Scientist: The target is a thioredoxin domain-containing protein: MFRLMSSRSRQISQHLNRPHNFHASARKMVQVGDAVPSVDLFEAKPGAKVDLSKELASGKGVIVGVPAAFSPGCSNHHIPGYINSKKLADAGKVFVISVNDPFVMGAWAESLDADKKSGIRFLADPHAEFNKKLDTLFDSAAVFGQDRSKRYALVTEDGKVKSVHIEPDNTGVNESAAEKVFA

The starting minibinder is: MKITQEFIDKLMEAGNEEELYELMREEGASEEKVDKLREWYEEYIKFTGAKKPSFGVLAYIKWYLNQ

Predicted starting complex, target first:
């Protein structure tokens, strides 16, 4: 009876041991129910740190991600739609995020909302850390040496994502437009 | 003043910040506008390490010079 049951132990499933790629394959895009990431974002200057997980810990919010400050789609259609929306006052705290330095981001905010009447806050994600955690980057590395953010909007409540509006073509102004998000 | 794409292209090719400011002066920017932009741009360079203006910097200059 000393036939070791070792014959079953010889059925070794070969586990693929590429550890550096394993975590990349586990990435998934932001979903309803996800927490707002805790990341230092920057408002107009490097010393002005903002953490959206704290800002949005309670109450309503909207996070609008855009591919680039000063790009025509962002500047002419997408963000003016939020600034001019009648429903903006009921949306809670509204933030616009871009993979940009805080200086350009602040300049862009000035160009769109100089009197600051909208209450929308413009935050830089200069190292793309916030967008990495959401998995909302798309590959523009061949042109820019780094990824850029997809265009998206997240409705939040009490620190959690309530709805997700990501542009399927990465850059169009449709699913994430204010009239759809506030519908 | 009207800011043309030809001017923006010249700014994109500027080899350093002093060339960028001189191009602005040649386009008719006042010393007050140049000095104010310089203060902003030098902080941008300090933070980013950039050697040339980004697309966003060029777009800001275009907007700023029309103010």

All structures and effects on binding here are computed, with none measured in an assay.

Scientist: The first step is T48->S with F55->Y. The binder's T48, in helix 3, touches target D101, and its F55, in helix 4, rests on target F70 and S71. Favourable or unfavourable?

Colleague: Strongly unfavourable, the model predicts, and it finds no convincing pose. Losing threonine's methyl or crowding in tyrosine's hydroxyl could be responsible, but the pair doesn't separate them.

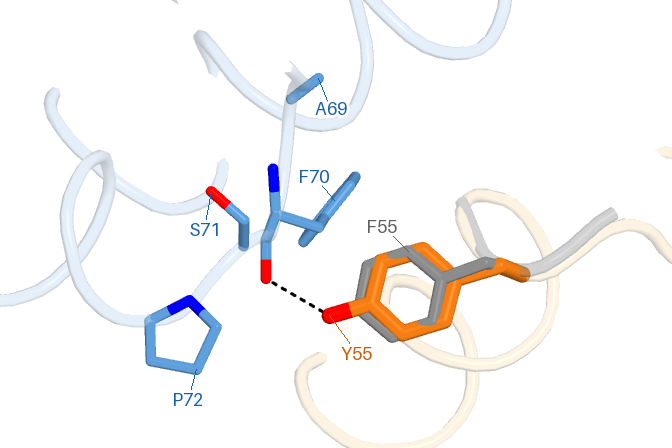
F55->Y by target F70, S71 and P72, with the old side chain gray, the new one orange and target residues blue. Here and below, any dashes link polar atoms that lie close in one sampled model; the text counts only contacts that most of the models share.

Scientist: Say we put F47->V into helix 3, where the ring lies against target P46, D101, P102 and F103. Gain, loss or no real change?

Colleague: A large predicted loss. Valine keeps only P46 and F103. The binder's T48 picks up F103, but both it and Y44 lose D101. The broad ring probably helps seat this whole stretch.

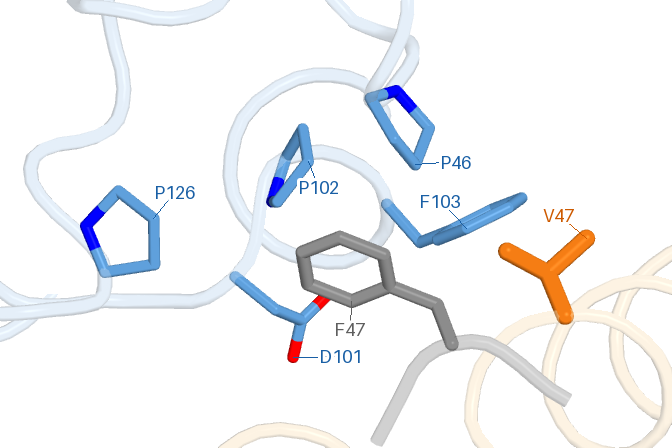
F47->V near target P46, D101, P102 and F103.

Scientist: G56, in helix 4, only grazes target F70 and V104. Is binding diminished by G56->N?

Colleague: Yes, predicted binding falls sharply, with no reliable placement. Asparagine may bring a polar amide into this spot without finding suitable partners.

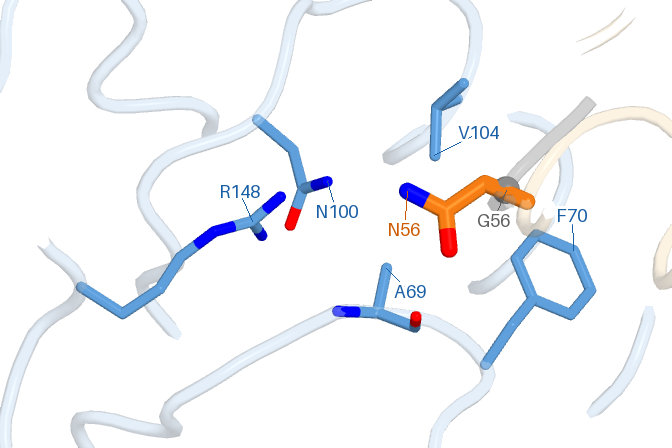
G56->N near target F70, N100, V104 and R148.

Scientist: How about W40->L with F55->K? W40, in helix 3, covers target F103, V104 and A107, while F55 meets F70 and S71.

Colleague: Very unfavourable in the prediction, and the docking becomes uncertain. Two aromatic rings give way to a smaller hydrocarbon and a charged chain, so lost nonpolar packing is plausible at either site.

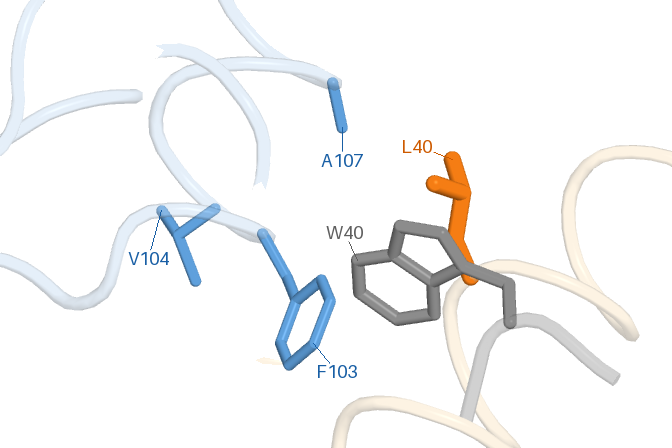
W40->L beside target F103, V104 and A107.

Scientist: Suppose W40->L comes with E43->L instead, replacing a helix 3 glutamate that leans on target F103. Gain or loss?

Colleague: A heavy computed loss, with no dependable pose. Both leucines are hydrophobic, so greasiness alone seems insufficient. W40->L is common to this step and the previous one, though neither isolates it.

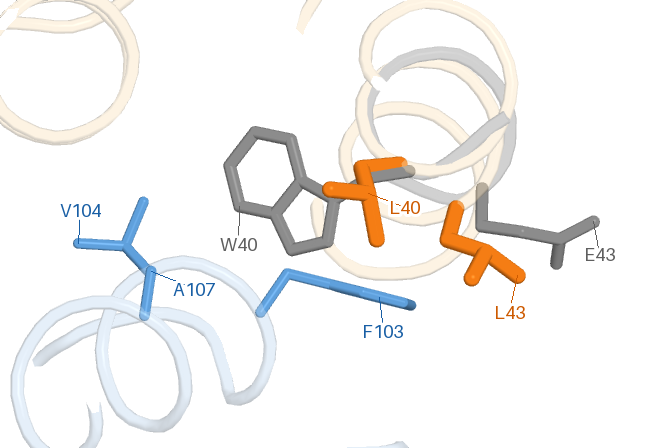
W40->L and E43->L, overlaid on the earlier pose, by target F103, V104 and A107.

Scientist: Do M12->G and F47->Y diminish binding? M12, in helix 1, has no lasting target contact, and F47 sits on target P46 and D101 through F103.

Colleague: No, predicted binding is enhanced, making this the best design so far. Tyrosine keeps those contacts, and G12 makes no steady ones. A hydroxyl might suit the partly polar surroundings, but the contacts don't explain the gain or say which mutation supplies it.

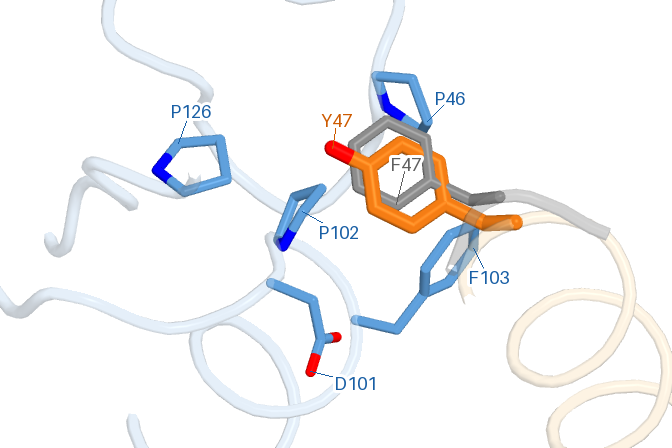
F47->Y near target P46, D101, P102, F103 and P126.

Scientist: Building on that, take V57->A and Y60->F in helix 4. V57 brushes target V104, and Y60 lies on target F70 and A107. Favourable?

Colleague: Unfavourable, according to the model. Both replacements touch the same residues as before, leaving the cause unclear. The tyrosine hydroxyl may matter, or valine may support the binder's own packing.

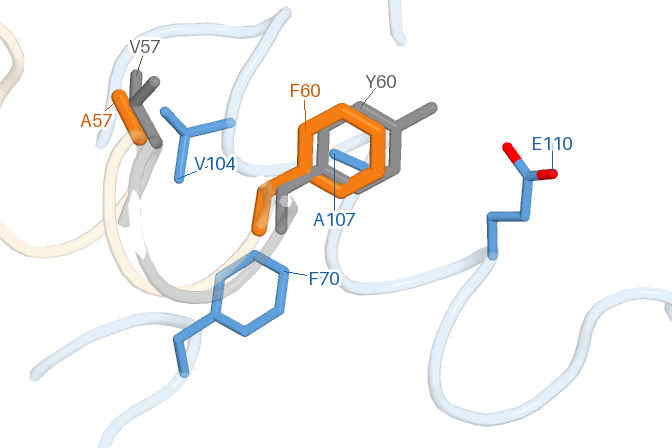
Y60->F and V57->A near target F70, V104, A107 and E110.

Scientist: Say we introduce Y44->W and Y60->E. Y44, in helix 3, contacts target D101, F103 and V104, and Y60 contacts F70 and A107. Gain or loss?

Colleague: A large loss is expected, and no clear pose emerges. Tryptophan could be too bulky, or glutamate could be a poor substitute for a ring on a nonpolar surface.

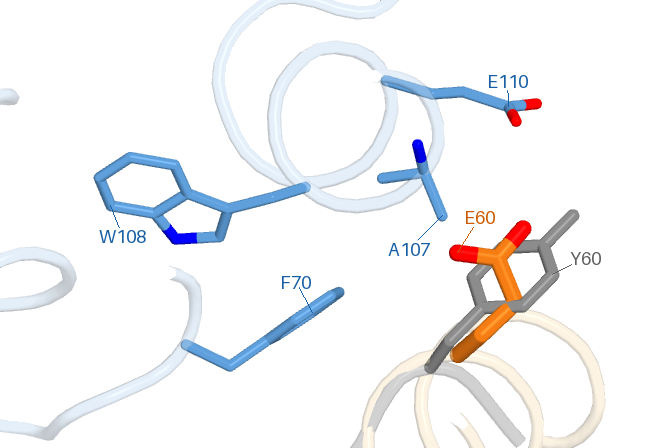
Y60->E, overlaid on the earlier pose, near target F70, A107 and E110.

Scientist: Is binding diminished by E43->K with A59->V? E43 touches target F103, and A59, in helix 4, touches target F70.

Colleague: Yes, greatly in the prediction, which cannot place the binder with confidence. The charge reversal or valine's branching close to F70 might each be at fault.

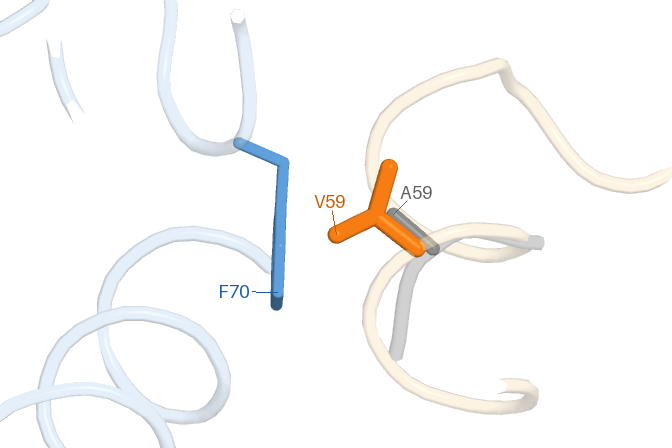
A59->V, overlaid on the earlier pose, beside target F70.

Scientist: And A59->R alone, at that same contact with target F70?

Colleague: It is predicted to be unfavourable, though less severely. Arginine still lies against F70, so the contacts give no clear cause. Perhaps compact alanine fits there without the cost of restraining a long, charged chain.

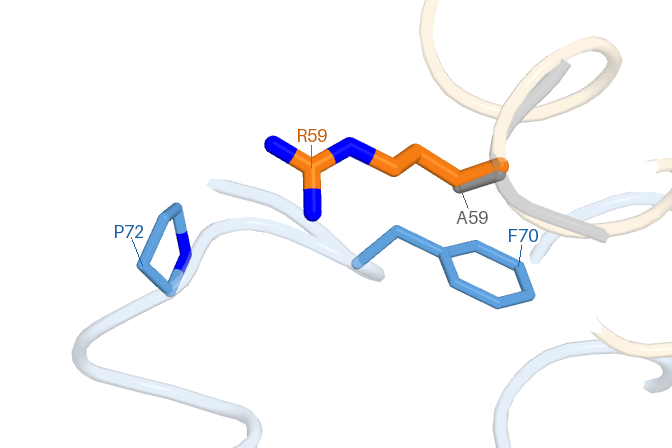
A59->R near target F70 and P72.

Scientist: Consider W40->M and W63->Y. W40 covers target F103, V104 and A107, and W63, in helix 4, meets target E110 and S111. Gain or loss?

Colleague: A major modelled loss, with no trustworthy pose. Both replacements offer less flat surface than tryptophan, which may loosen the hold on this target helix. Their separate effects are unknown.

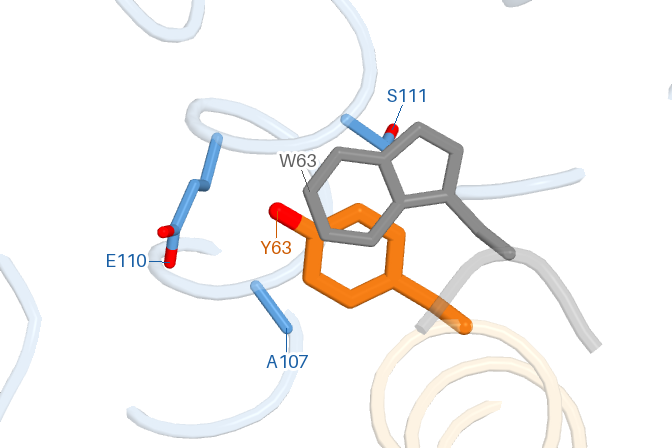
W63->Y by target A107, E110 and S111.

Scientist: Do E13->N and E43->G diminish binding? E13, in helix 1, has no steady target contact, while E43 leans on target F103.

Colleague: No, the model has it enhanced, and both join the best design so far. N13 makes no lasting contact and G43 only skims F103, but the binder's W40 gains a hydrogen bond to the F103 backbone. Removing the side chain may let the helix settle closer, although N13 could contribute too.

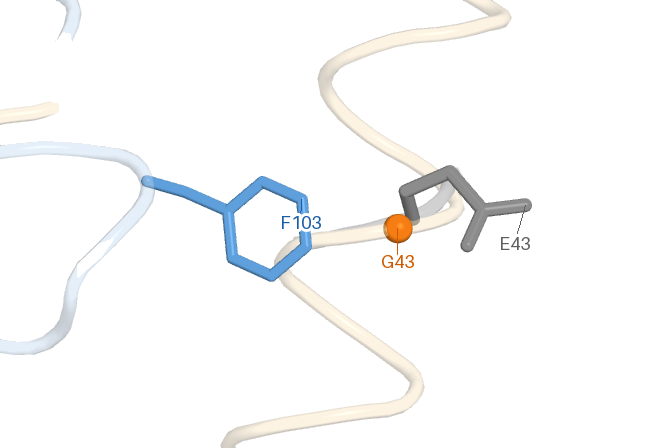
E43->G beside target F103.

Scientist: From there, is G43->R favourable, replacing the glycine that skims target F103?

Colleague: It is computed to be strongly unfavourable. Arginine presses on F103, and the binder's F55 and W63 gain target F144 and F70, respectively. However, W40 loses its hydrogen bond, Y44 loses target V104 and Y47 loses target D101. Bulk here seems to push helix 3 out of position, which supports the value of glycine.

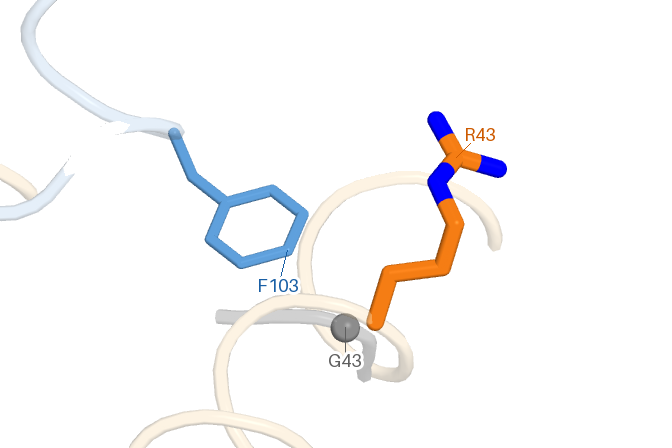
G43->R beside target F103.

Scientist: Say we combine Y47->L and Y60->R. Y47 now touches target P126 as well as P46 and D101 through F103, and Y60 rests on F70 and A107. Gain or loss?

Colleague: A steep predicted loss, with the pose unresolved. Each site gives up an aromatic face, and arginine adds charge beside nonpolar residues. Either could account for it.

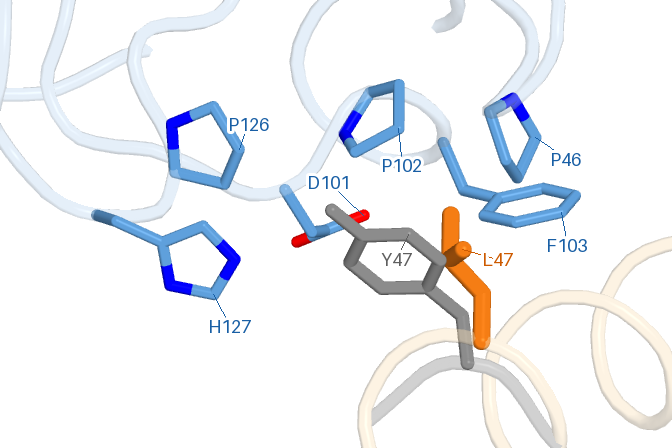
Y47->L, overlaid on the earlier pose, near target P46, P102, F103 and P126.

Scientist: Does Y47->V alone diminish binding, given those same tyrosine contacts?

Colleague: Yes, drastically in the model, and no credible pose remains. As with F47->V, valine is probably too short to span the target's prolines and F103.

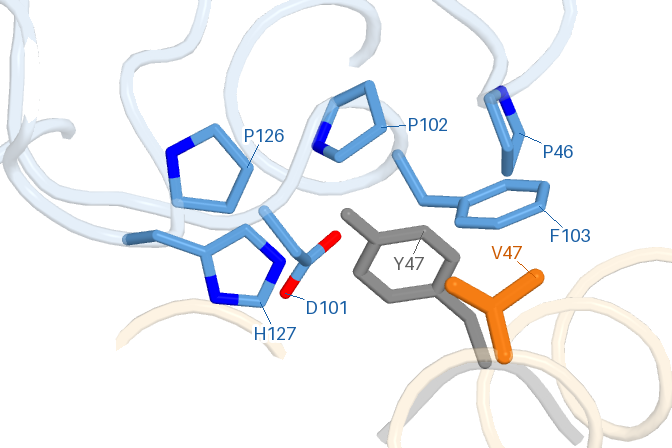
Y47->V near target P46, P102, F103 and P126.

Scientist: Is W63->G favourable or unfavourable, where tryptophan lies over target E110 and S111?

Colleague: Highly unfavourable by prediction, with no settled docking. This single mutation shows that W63 matters in the model. Glycine removes its packing surface and may also destabilise helix 4.

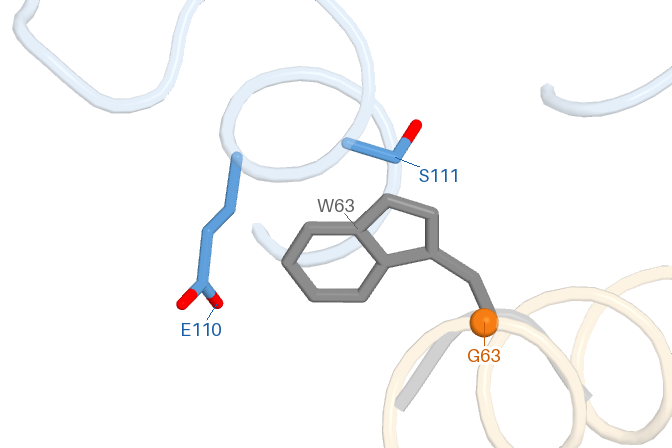
W63->G, overlaid on the earlier pose, by target E110 and S111.

Scientist: Suppose we make Y44->K and A59->D. Y44 contacts target D101, F103 and V104, and A59 contacts F70. Gain or loss?

Colleague: A large computed loss, without a well-defined pose. Lysine might in principle pair with D101, but both mutations put charge against hydrophobic residues, which is likely costly.

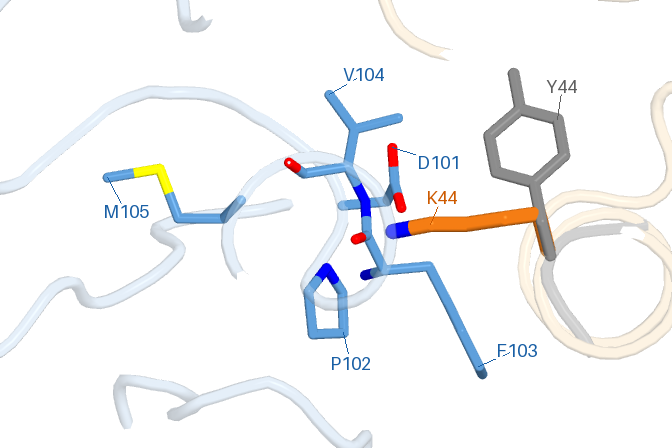
Y44->K, overlaid on the earlier pose, near target D101, F103 and V104.

Scientist: Is binding diminished by G56->E, at the glycine that grazes target F70 and V104?

Colleague: No, it is predicted to be enhanced, and the mutation is kept. Glutamate nestles against F70 and V104, hydrogen-bonds to target N100 and forms a salt bridge with target R148. The binder's F55 also gains target F144. Reach and negative charge probably explain the contrast with asparagine, which is shorter and neutral.

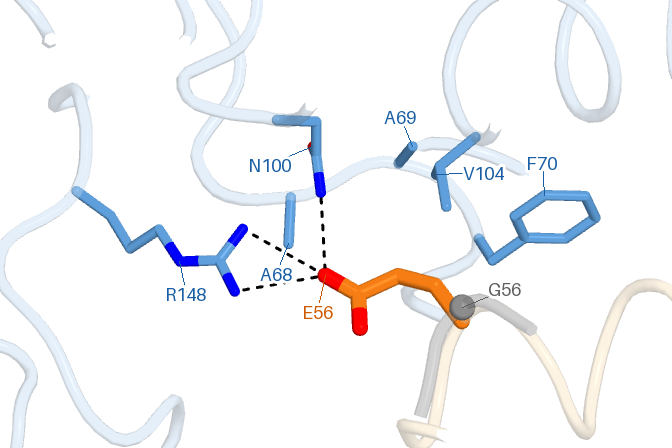
G56->E near target F70, N100, V104 and R148.

Scientist: Which design is best overall?

Colleague: That one, carrying M12->G, E13->N, E43->G, F47->Y and G56->E. Its predicted binding is far better than the starting design's, and its interface is modelled with confidence.

Its sequence is: MKITQEFIDKLGNAGNEEELYELMREEGASEEKVDKLREWYEGYIKYTGAKKPSFEVLAYIKWYLNQ

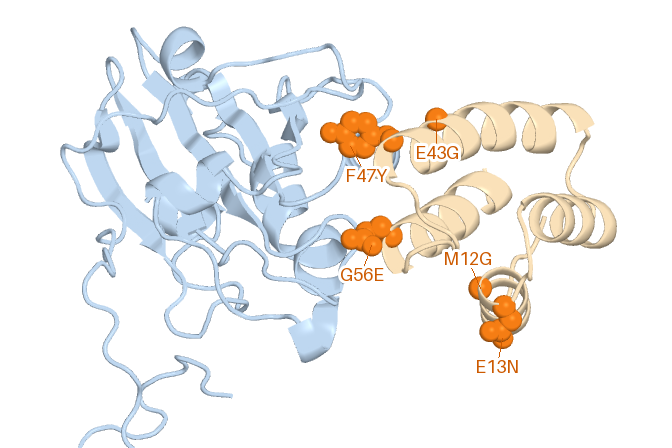
The whole final complex, with the target pale blue, the binder pale orange and side chains that differ from the start as orange spheres.

Scientist: So what does this target want from a binder?

Colleague: The predictions favour aromatic side chains from helices 3 and 4 around target F103, V104 and F70. In helix 3, W40 covers F103, V104 and A107 and hydrogen-bonds to the F103 backbone. Y44 spans D101, F103 and V104, with T48 also on D101. Position 47 wants a ring, such as tyrosine, against P46, P102 and P126, while position 43 does best as glycine.

In helix 4, F55 ends up against target A68, S71 and F144, and small A59 sits on F70. Y60 lies on F70 and A107 and hydrogen-bonds to E110, while W63 covers E110 and S111. Position 56 favours glutamate, which reaches N100 and R148.

The predictions argue against valine at 47, glycine at 63, asparagine at 56 and arginine at 43 or 59. Replacing W40, Y44, T48, F55 or Y60 also looks risky, though those changed only in pairs. Added charge is favoured where it meets a complementary partner, with the surrounding aromatic packing preserved.